# Mutating a nanobody against a Rotaria PB1 domain-containing protein

Target, the PB1 domain-containing protein from Rotaria: MVLFDLMMLSLLEVKSKFGAEFRRFELDRKNPIKFDDFHKLIEDLHGLQNIAFHITYLDKDGELLSINNDTIIEHMLRVYSGLLRIFVQRKGKEIVCQLDRETD

Starting nanobody (VHH), numbered sequentially along the chain: QVKLQQSGGGLVQPGGSLRLSCAASESISGLNLMGWYRQAPGNQRELVATIVNRGSTNYADSVKGRFTISRDNAKNTVYLQMNNLEPGDTAVYYCNLLLIQRSDDDNDYWGQGTQVTVSS

Structure prediction before any mutation:
């Protein structure tokens, strides 16, 4: 089916690891997600509200590279055709708390 | 079924050093990541350090400059050298092995944990 084949070509499958937790999702190659929306998606997937975290991906050469801007997202959507593996890591010191914002 | 044999750990004074080891029960081929996570009571398990079998490393911000991950691929073993230990490093440390499969069906293995306690 031609329509079904075009749908499969438009999607990038992603597997996200946070500790022992895995989540799978798909990204639209034709409508690239912005980094801020991507970050929010990962936050929701792993329940990381009010937790600073950093995201890496495993490139085709086995290197761990940061995902921290729109340009990297556009690159990975353009060059990866199979499963993209990302790793989510809690940052050490900075936890944003809703209550702290209210007490300013 | 790969098994992970952890060793090392224990009680140490602040400023002290420990070395953790984790050996896989089988020879590991292909792209893989080994590493260390830790969990203190009441907290989620969090990454400490990972190393790809080709040598690329990643560290938690809280341990950079104090901890060093390394591996001996011939022995299928990963090591964590922990220097200048602080009470905040107290946790159960878990070894992890992630096998990257060509078929997208990765295998994720965990050791049983090793207690590290930093106190005077």
């Amino acid at each position: 089916m031609v329509l079904f084949d075009l749908m499969m070509l438009s999607l990038l499958e992603v597997k996200s690891k946070f500790g022992a937790e895995f989540r799978r999702f798909e990204l639209d190659r034709k409508n690239p997600i912005k980094f801020d929306d991507f970050h929010k998606l990962i936050e929701d997937l792993h329940g990381l509200q009010n937790i600073a975290f950093h995201i890496t991906y495993l490139d085709k050469d086995g290197e761990l590279l940061s995902i921290n801007n729109d340009t990297i997202i556009e690159h990975m959507l353009r060059v990866y055709s199979g499963l993209l593996r990302i790793f989510v890591q809690r940052k050490g010191k900075e936890i944003v708390c809703q209550l702290d914002r209210e007490t300013d | 079924q790969v098994k992970l044999q952890q060793s090392g750990g224990g009680l140490v004074q602040p400023g002290g050093s420990l070395r953790l080891s984790c050996a896989a029960s089988e020879s590991i081929s292909g792209l893989n990541l080994m590493g260390w996570y830790r969990q203190a009571p009441g907290n989620q398990r969090e990454l400490v350090a990972t190393i790809v079998n080709r040598g690329s490393t990643n560290y938690a911000d809280s341990v950079k400059g104090r901890f060093t991950i390394s591996r001996d691929n011939a022995k299928n073993t990963v090591y964590l050298q922990m220097n200048n230990l602080e009470p905040g490093d107290t946790a159960v440390y878990y070894c992890n092995l992630l096998l990257i499969q060509r078929s997208d069906d990765d295998n994720d293995y965990w050791g049983q944990g090793t207690q590290v306690t930093v106190s005077s």

All structures were computed, and every effect on binding was inferred from a prediction model's assessment of the interface rather than measured.

## Trial 1: T57I + Q101S

This pair was predicted to improve binding and became the current lead. Neither Thr57 nor Ile57 in CDR2 held a lasting target contact, and Ser101 in CDR3 kept the backbone hydrogen bond that Gln101 had made to target Arg85. Elsewhere, binder Ser56 gained contact with target Glu63 and a hydrogen bond to the Leu64 backbone, while binder Leu33 lost touch with Leu64. The benefit may have been indirect and could not be assigned to either mutation.

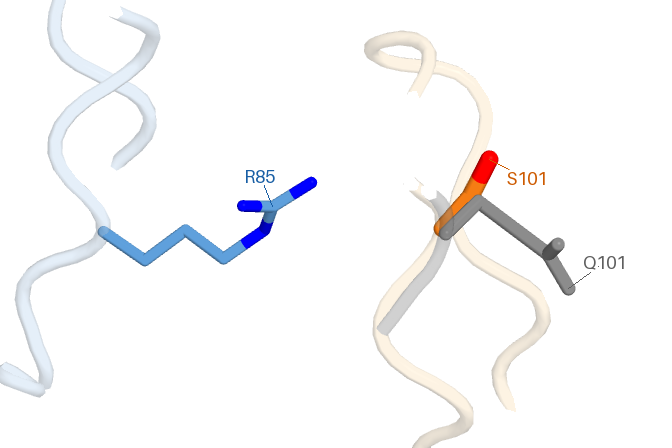
Q101S beside target Arg85, with the old side chain in gray, the new one in orange and target residues in blue. Throughout, dashed lines are the polar contacts of just the one model drawn; a bond that most other predictions lack is treated as absent in the text.

## Trial 2: D104Y + D108S

The variant was predicted to bind much more weakly than the current lead and could not be placed reliably. In CDR3, Asp104 had formed a salt bridge with target Arg24 and touched Leu83, though it lay near the like-charged Glu13. Asp108 had paired with target Lys17 and rested against Phe22. Removing both acids probably cost the loop its match to this basic surface.

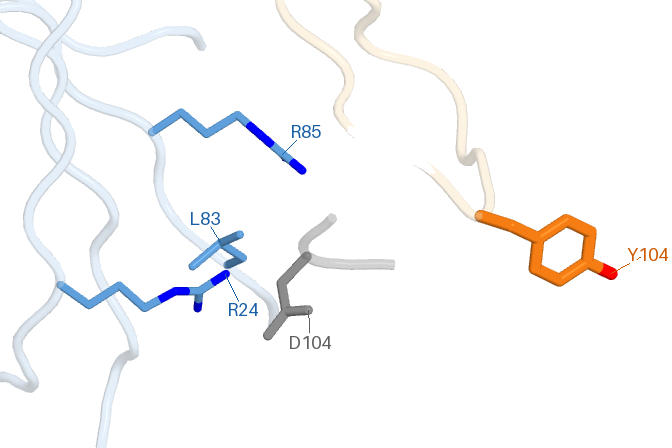
D104Y overlaid on the earlier design's pose, with target Arg24, Leu83 and Arg85.

## Trial 3: V52Q + S56T

These CDR2 mutations were predicted to impair binding severely. Val52 had nestled against target Gly62 and Leu64; Gln52 hydrogen-bonded to the Gly62 backbone but left Leu64. Thr56 hydrogen-bonded to target Glu63, losing Ser56's bond to the Leu64 backbone. Framework Gln44 also reached target Phe18, but the new contacts apparently did not make up for the weaker hold on Leu64.

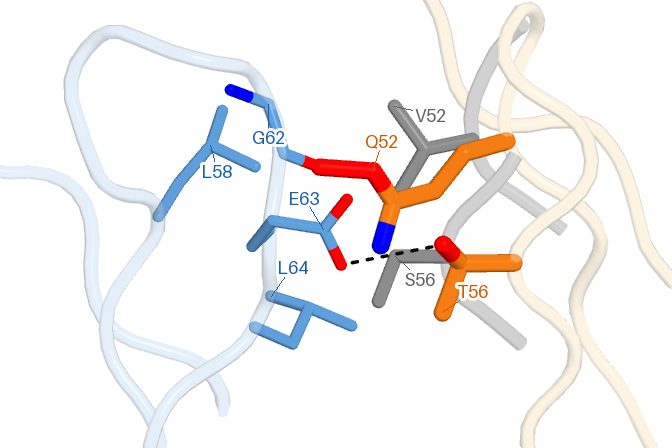
V52Q + S56T with target Leu58, Gly62, Glu63 and Leu64.

## Trial 4: V52Y

Tyrosine at 52 was predicted to bind far worse, and no dependable binding mode emerged. The ring was probably too large for the space that valine had filled against target Gly62 and Leu64.

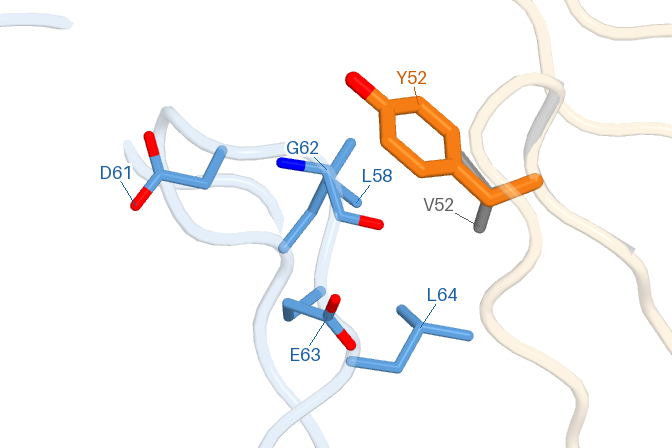
V52Y superimposed on the earlier design's pose, near target Gly62, Glu63 and Leu64.

## Trial 5: N96Q + D108S

Binding was predicted to be much weaker, with the complex left uncertain. Asn96 in CDR3 had only grazed target Lys17, whereas Asp108 had formed a salt bridge with it. Serine could not supply that charge, a plausible cause, although the longer Gln96 may also have interfered.

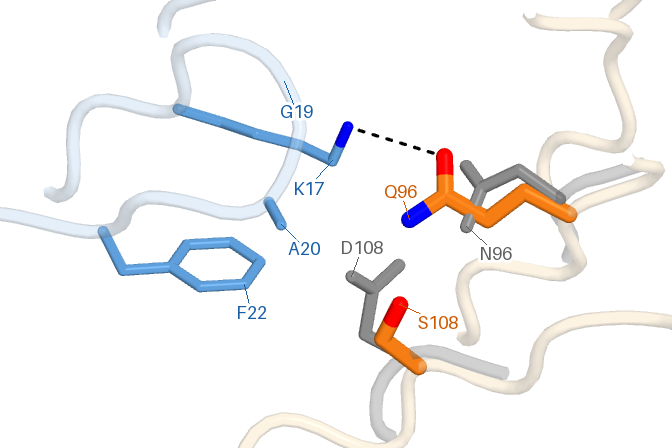
N96Q + D108S with target Lys17, Gly19, Ala20 and Phe22.

## Trial 6: L33F + S56R

The pair was predicted to bind far more weakly. In CDR1, Leu33 had touched target Phe87, while Phe33 lay against target Leu58 and Leu64 instead. Arg56 formed a salt bridge with target Glu63 but lost serine's bond to the Leu64 backbone. Binder Asp106 gained contact with target Lys15, but binder Val52 came away from Gly62 and Leu64, suggesting that the added bulk displaced CDR2.

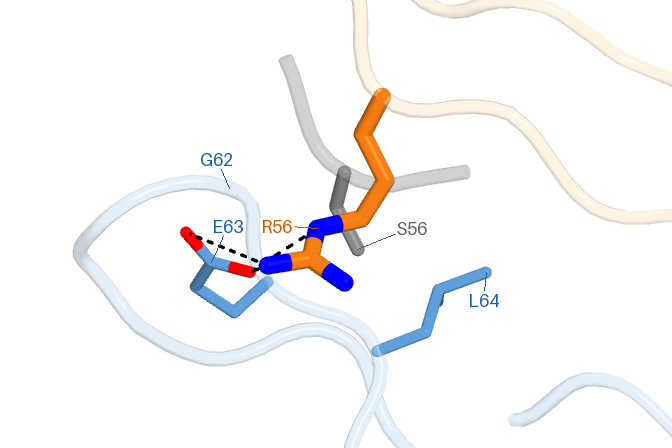
S56R beside target Gly62, Glu63 and Leu64.

## Trial 7: L31Q

This CDR1 mutation was predicted to impair binding. Gln31 still lay against target Leu58, as Leu31 had, but binder Val52 lost contact with target Gly62. A polar amide was probably a poorer partner for the target's leucine.

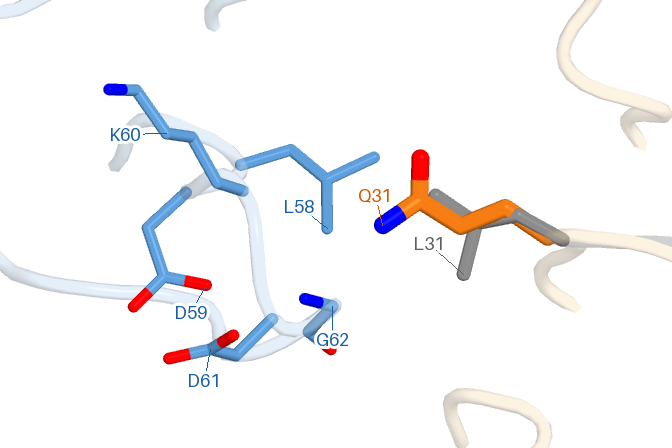
L31Q with target Leu58 through Gly62.

## Trial 8: T50Q + D108R

The variant was predicted to bind much worse and had no trustworthy placement. Thr50 in CDR2 had only brushed target Leu64. Arg108 put a positive charge where aspartate had paired with target Lys17, so repulsion was a likely contributor, though the effect of Gln50 could not be separated.

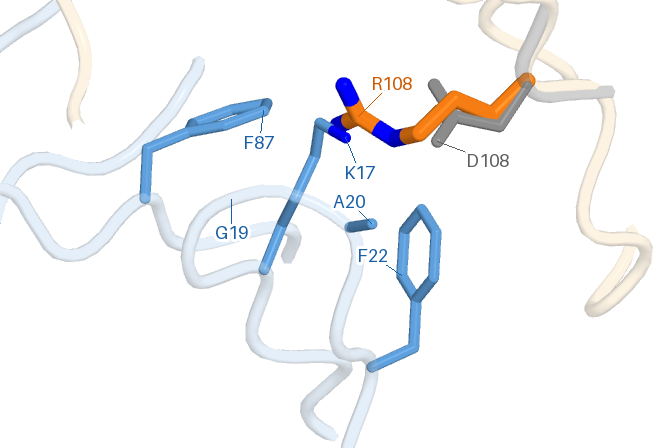
D108R laid onto the earlier design's pose, with target Lys17, Phe22 and Phe87.

## Trial 9: S56V + Y59L

Weaker binding was predicted for this CDR2 pair. Val56, lacking a hydroxyl, kept neither Ser56's contact with target Glu63 nor its bond to the Leu64 backbone. Leu59 scarcely reached target Gln89, to which the Tyr59 backbone had hydrogen-bonded. These losses seemed to outweigh a new contact between binder Leu31 and target Gly62.

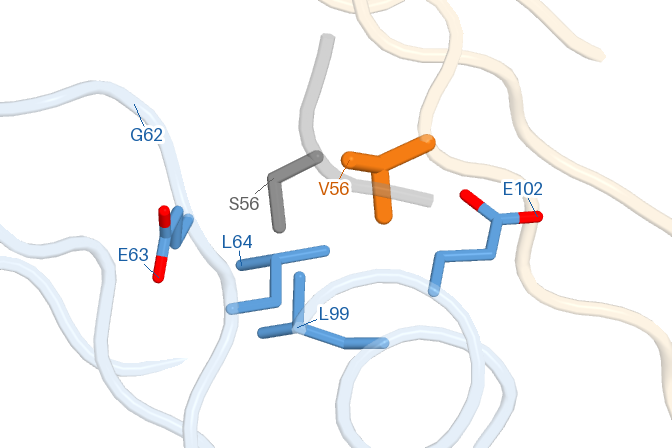
S56V with target Gly62, Glu63 and Leu64.

## Trial 10: V52L

Leucine at 52 was predicted to impair binding greatly. It retained target Leu64 but exchanged Gly62 for target Leu58, and the nanobody shifted. Binder Ser56 lost its hold on Glu63 and Leu64, and binder Leu98 separated from target Lys17. Even one extra carbon, with different branching, appeared too much for this site.

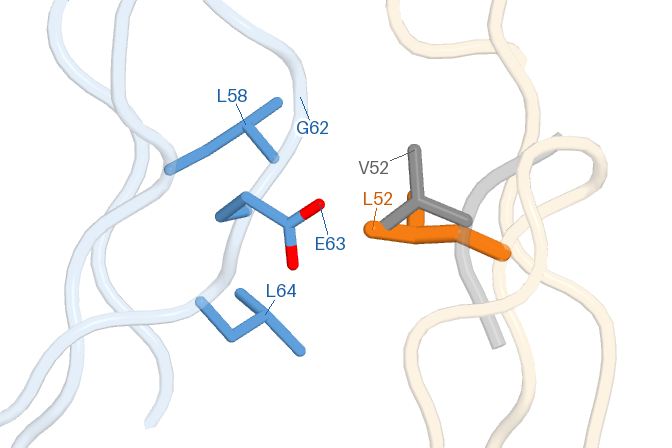
V52L among target Leu58, Gly62, Glu63 and Leu64.

## Trial 11: V52T + R54V

Together these CDR2 mutations were predicted to bind more tightly, making this the current lead. Thr52, shaped much like valine, kept the contacts with target Gly62 and Leu64 and added a hydrogen bond to the Gly62 backbone. Arg54 had only skimmed target Lys60 and Asp61, whereas Val54 settled against Gly62. Binder Leu33 regained target Leu64, and binder Ser56 gained a hydrogen bond to Glu63. Compact side chains seemed to seat the loop better, though neither mutation was tested alone.

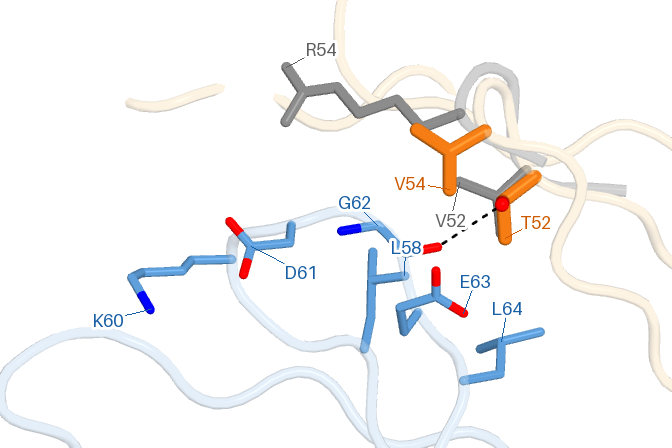
V52T + R54V with target Leu58 and Lys60 through Leu64.

## Trial 12: N58K + L98V

This combination was predicted to bind far worse than the current lead. In CDR2, Lys58 gave up asparagine's hydrogen bond to target Gln89 and lay against target Thr56 and Leu64. In CDR3, the shorter Val98 kept Leu98's contact with target Lys17 but no longer reached Phe87. Framework Asp61 also detached from target Gly92. Lost nonpolar contact or a charge beside Leu64 could have been responsible.

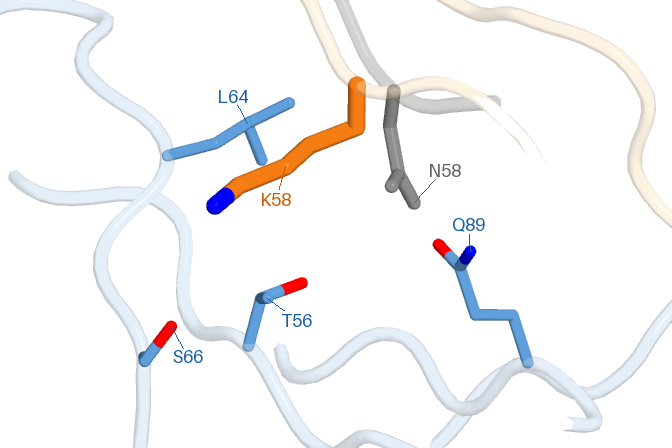
N58K with target Thr56, Leu64, Ser66 and Gln89.

## Trial 13: Y59K + D108Y

Much weaker binding was predicted, without a reliable arrangement of the complex. Tyr59 had hydrogen-bonded through its backbone to target Gln89, so the effect of lysine there was unclear. Tyr108 could not replace aspartate's salt bridge to target Lys17, which offered the simpler explanation.

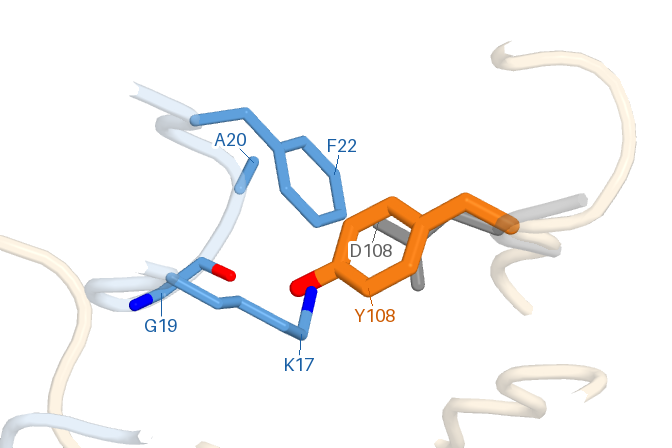
D108Y placed on the earlier design's pose, near target Lys17, Gly19, Ala20 and Phe22.

## Trial 14: N96K + L98Y

These CDR3 mutations were predicted to impair binding heavily, leaving the nanobody's position unresolved. Lys96 introduced a positive charge where asparagine had lightly touched target Lys17. Tyr98 added a large ring where leucine had fitted against Lys17 and Phe87. Repulsion, crowding or both may have contributed.

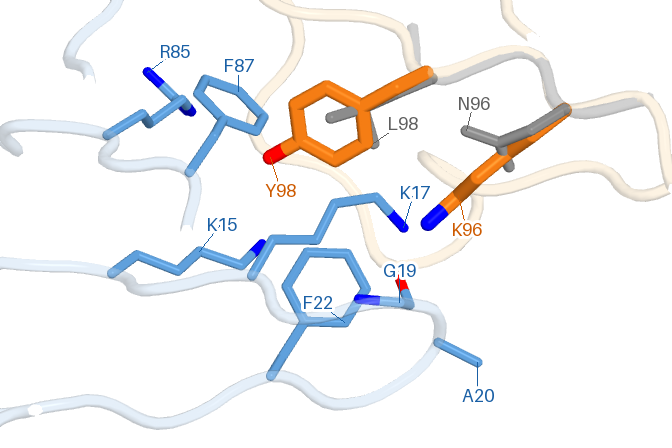
N96K + L98Y overlaid on the earlier design's pose, with target Lys15, Lys17, Phe22 and Phe87.

## Trial 15: S56R + I100Y

The variant was predicted to bind much more weakly, and no convincing complex formed. Ser56 had hydrogen-bonded to target Glu63 and the Leu64 backbone, while Ile100 in CDR3 had rested against target Leu58 and Arg85. Both replacements were bulkier and may not have fitted.

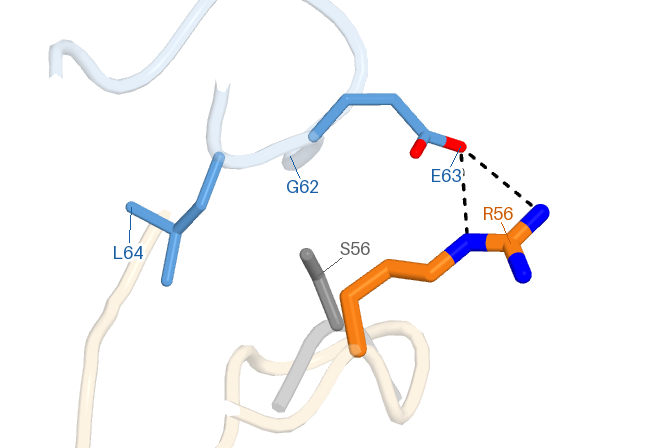
S56R near target Gly62, Glu63 and Leu64.

## Trial 16: N58L

This single CDR2 mutation was predicted to improve binding and became the current lead. Binder Leu58 traded asparagine's hydrogen bond to target Gln89 for close contact with Gln89 and target Thr56, while framework Leu47 lost touch with Gln89. An uncharged, nonpolar side chain apparently suited this surface, and the hydrogen bond was dispensable.

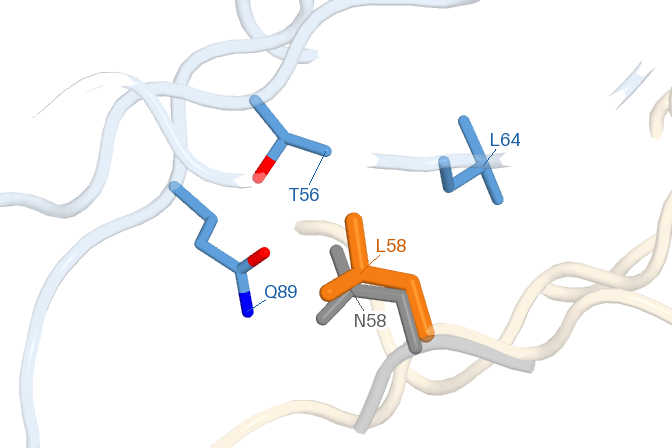
N58L with target Thr56, Leu64 and Gln89.

## Trial 17: R102V + S103G

The pair was predicted to bind about as well as the current lead and was not carried forward. Neither Arg102 nor Val102 in CDR3 engaged the target consistently. Gly103 made a backbone hydrogen bond to target Arg85 that Ser103 had lacked, with no evident net benefit.

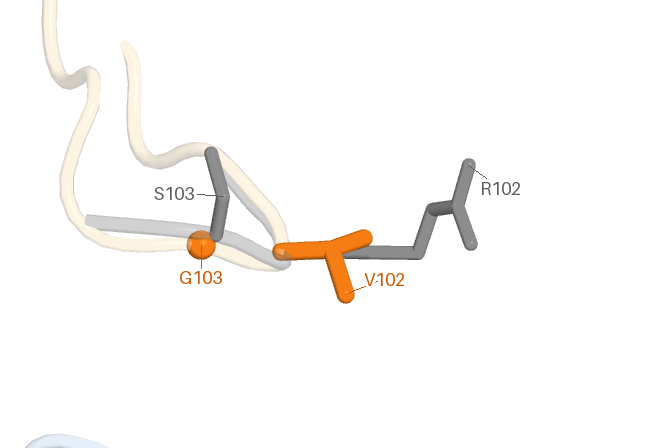
R102V + S103G, with no target residue close enough to be drawn.

## Trial 18: N53S

Predicted binding was essentially unchanged, so the current lead stayed. Neither asparagine nor serine at this CDR2 position kept a stable target contact, and a new contact between binder Leu31 and target Gly62 made no clear difference.

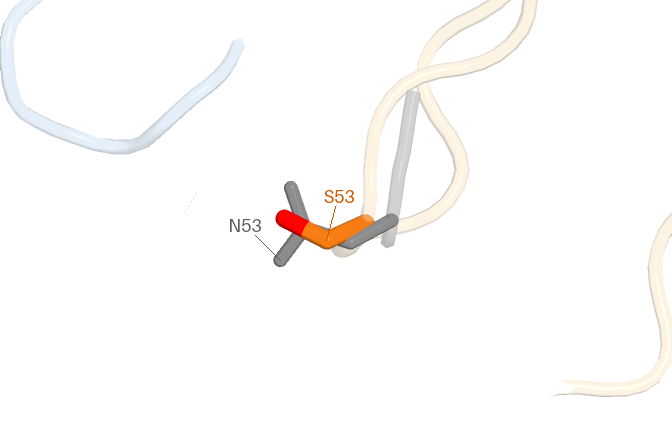
N53S, with no target residue near enough to show.

## The final design

The best design came from trial 16 and carried V52T + R54V + T57I + N58L + Q101S. It was predicted to bind far better than the starting nanobody, with a confidently modelled interface.

Final sequence: QVKLQQSGGGLVQPGGSLRLSCAASESISGLNLMGWYRQAPGNQRELVATITNVGSILYADSVKGRFTISRDNAKNTVYLQMNNLEPGDTAVYYCNLLLISRSDDDNDYWGQGTQVTVSS

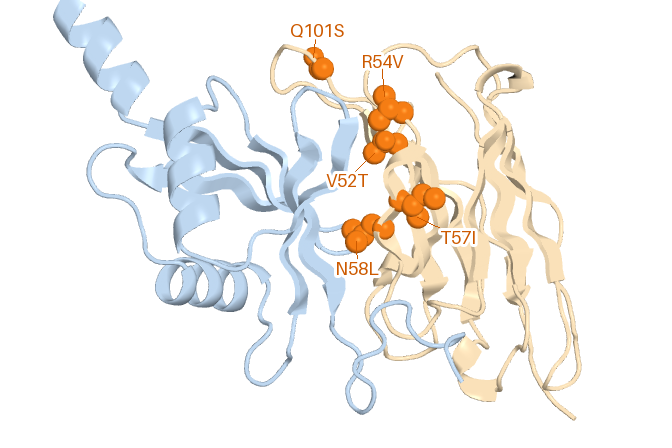
The whole final complex, with the target in pale blue, the binder in pale orange and side chains that differ from the start as orange spheres.

## What this target wants from a binder

The predictions favored compact CDR2 side chains against target Gly62, Glu63 and Leu64. Position 52 suited a small, beta-branched residue, valine or threonine, the latter tried only together with Val54. Ser56 supplied hydrogen bonds, and every variant replacing it fared worse, though each carried another mutation.

Medium-sized aliphatic residues were favored on the nonpolar surfaces: binder Leu31 and Ile100 against target Leu58, binder Leu33 and Leu98 against target Phe87, and binder Leu58 against target Thr56 and Gln89. Framework Tyr37 and Trp110 covered target Gly19, and the backbones of binder Tyr59 and Ser101 bonded to target Gln89 and Arg85, respectively.

The target's basic face appeared to call for CDR3 acids: Asp104 for Arg24, Asp106 for Lys15 and Arg85, and Asp108 for Lys17. Every variant lacking Asp108 was predicted to bind far worse, although that change was never isolated.

The predictions argued against larger residues at 52 and a polar amide at 31. Less certainly, they disfavored aromatic rings at 33, 98 and 100, arginine at 56, and positive charge near target Lys17. Positions 53, 102 and 103 tolerated the changes tried, with no predicted gain.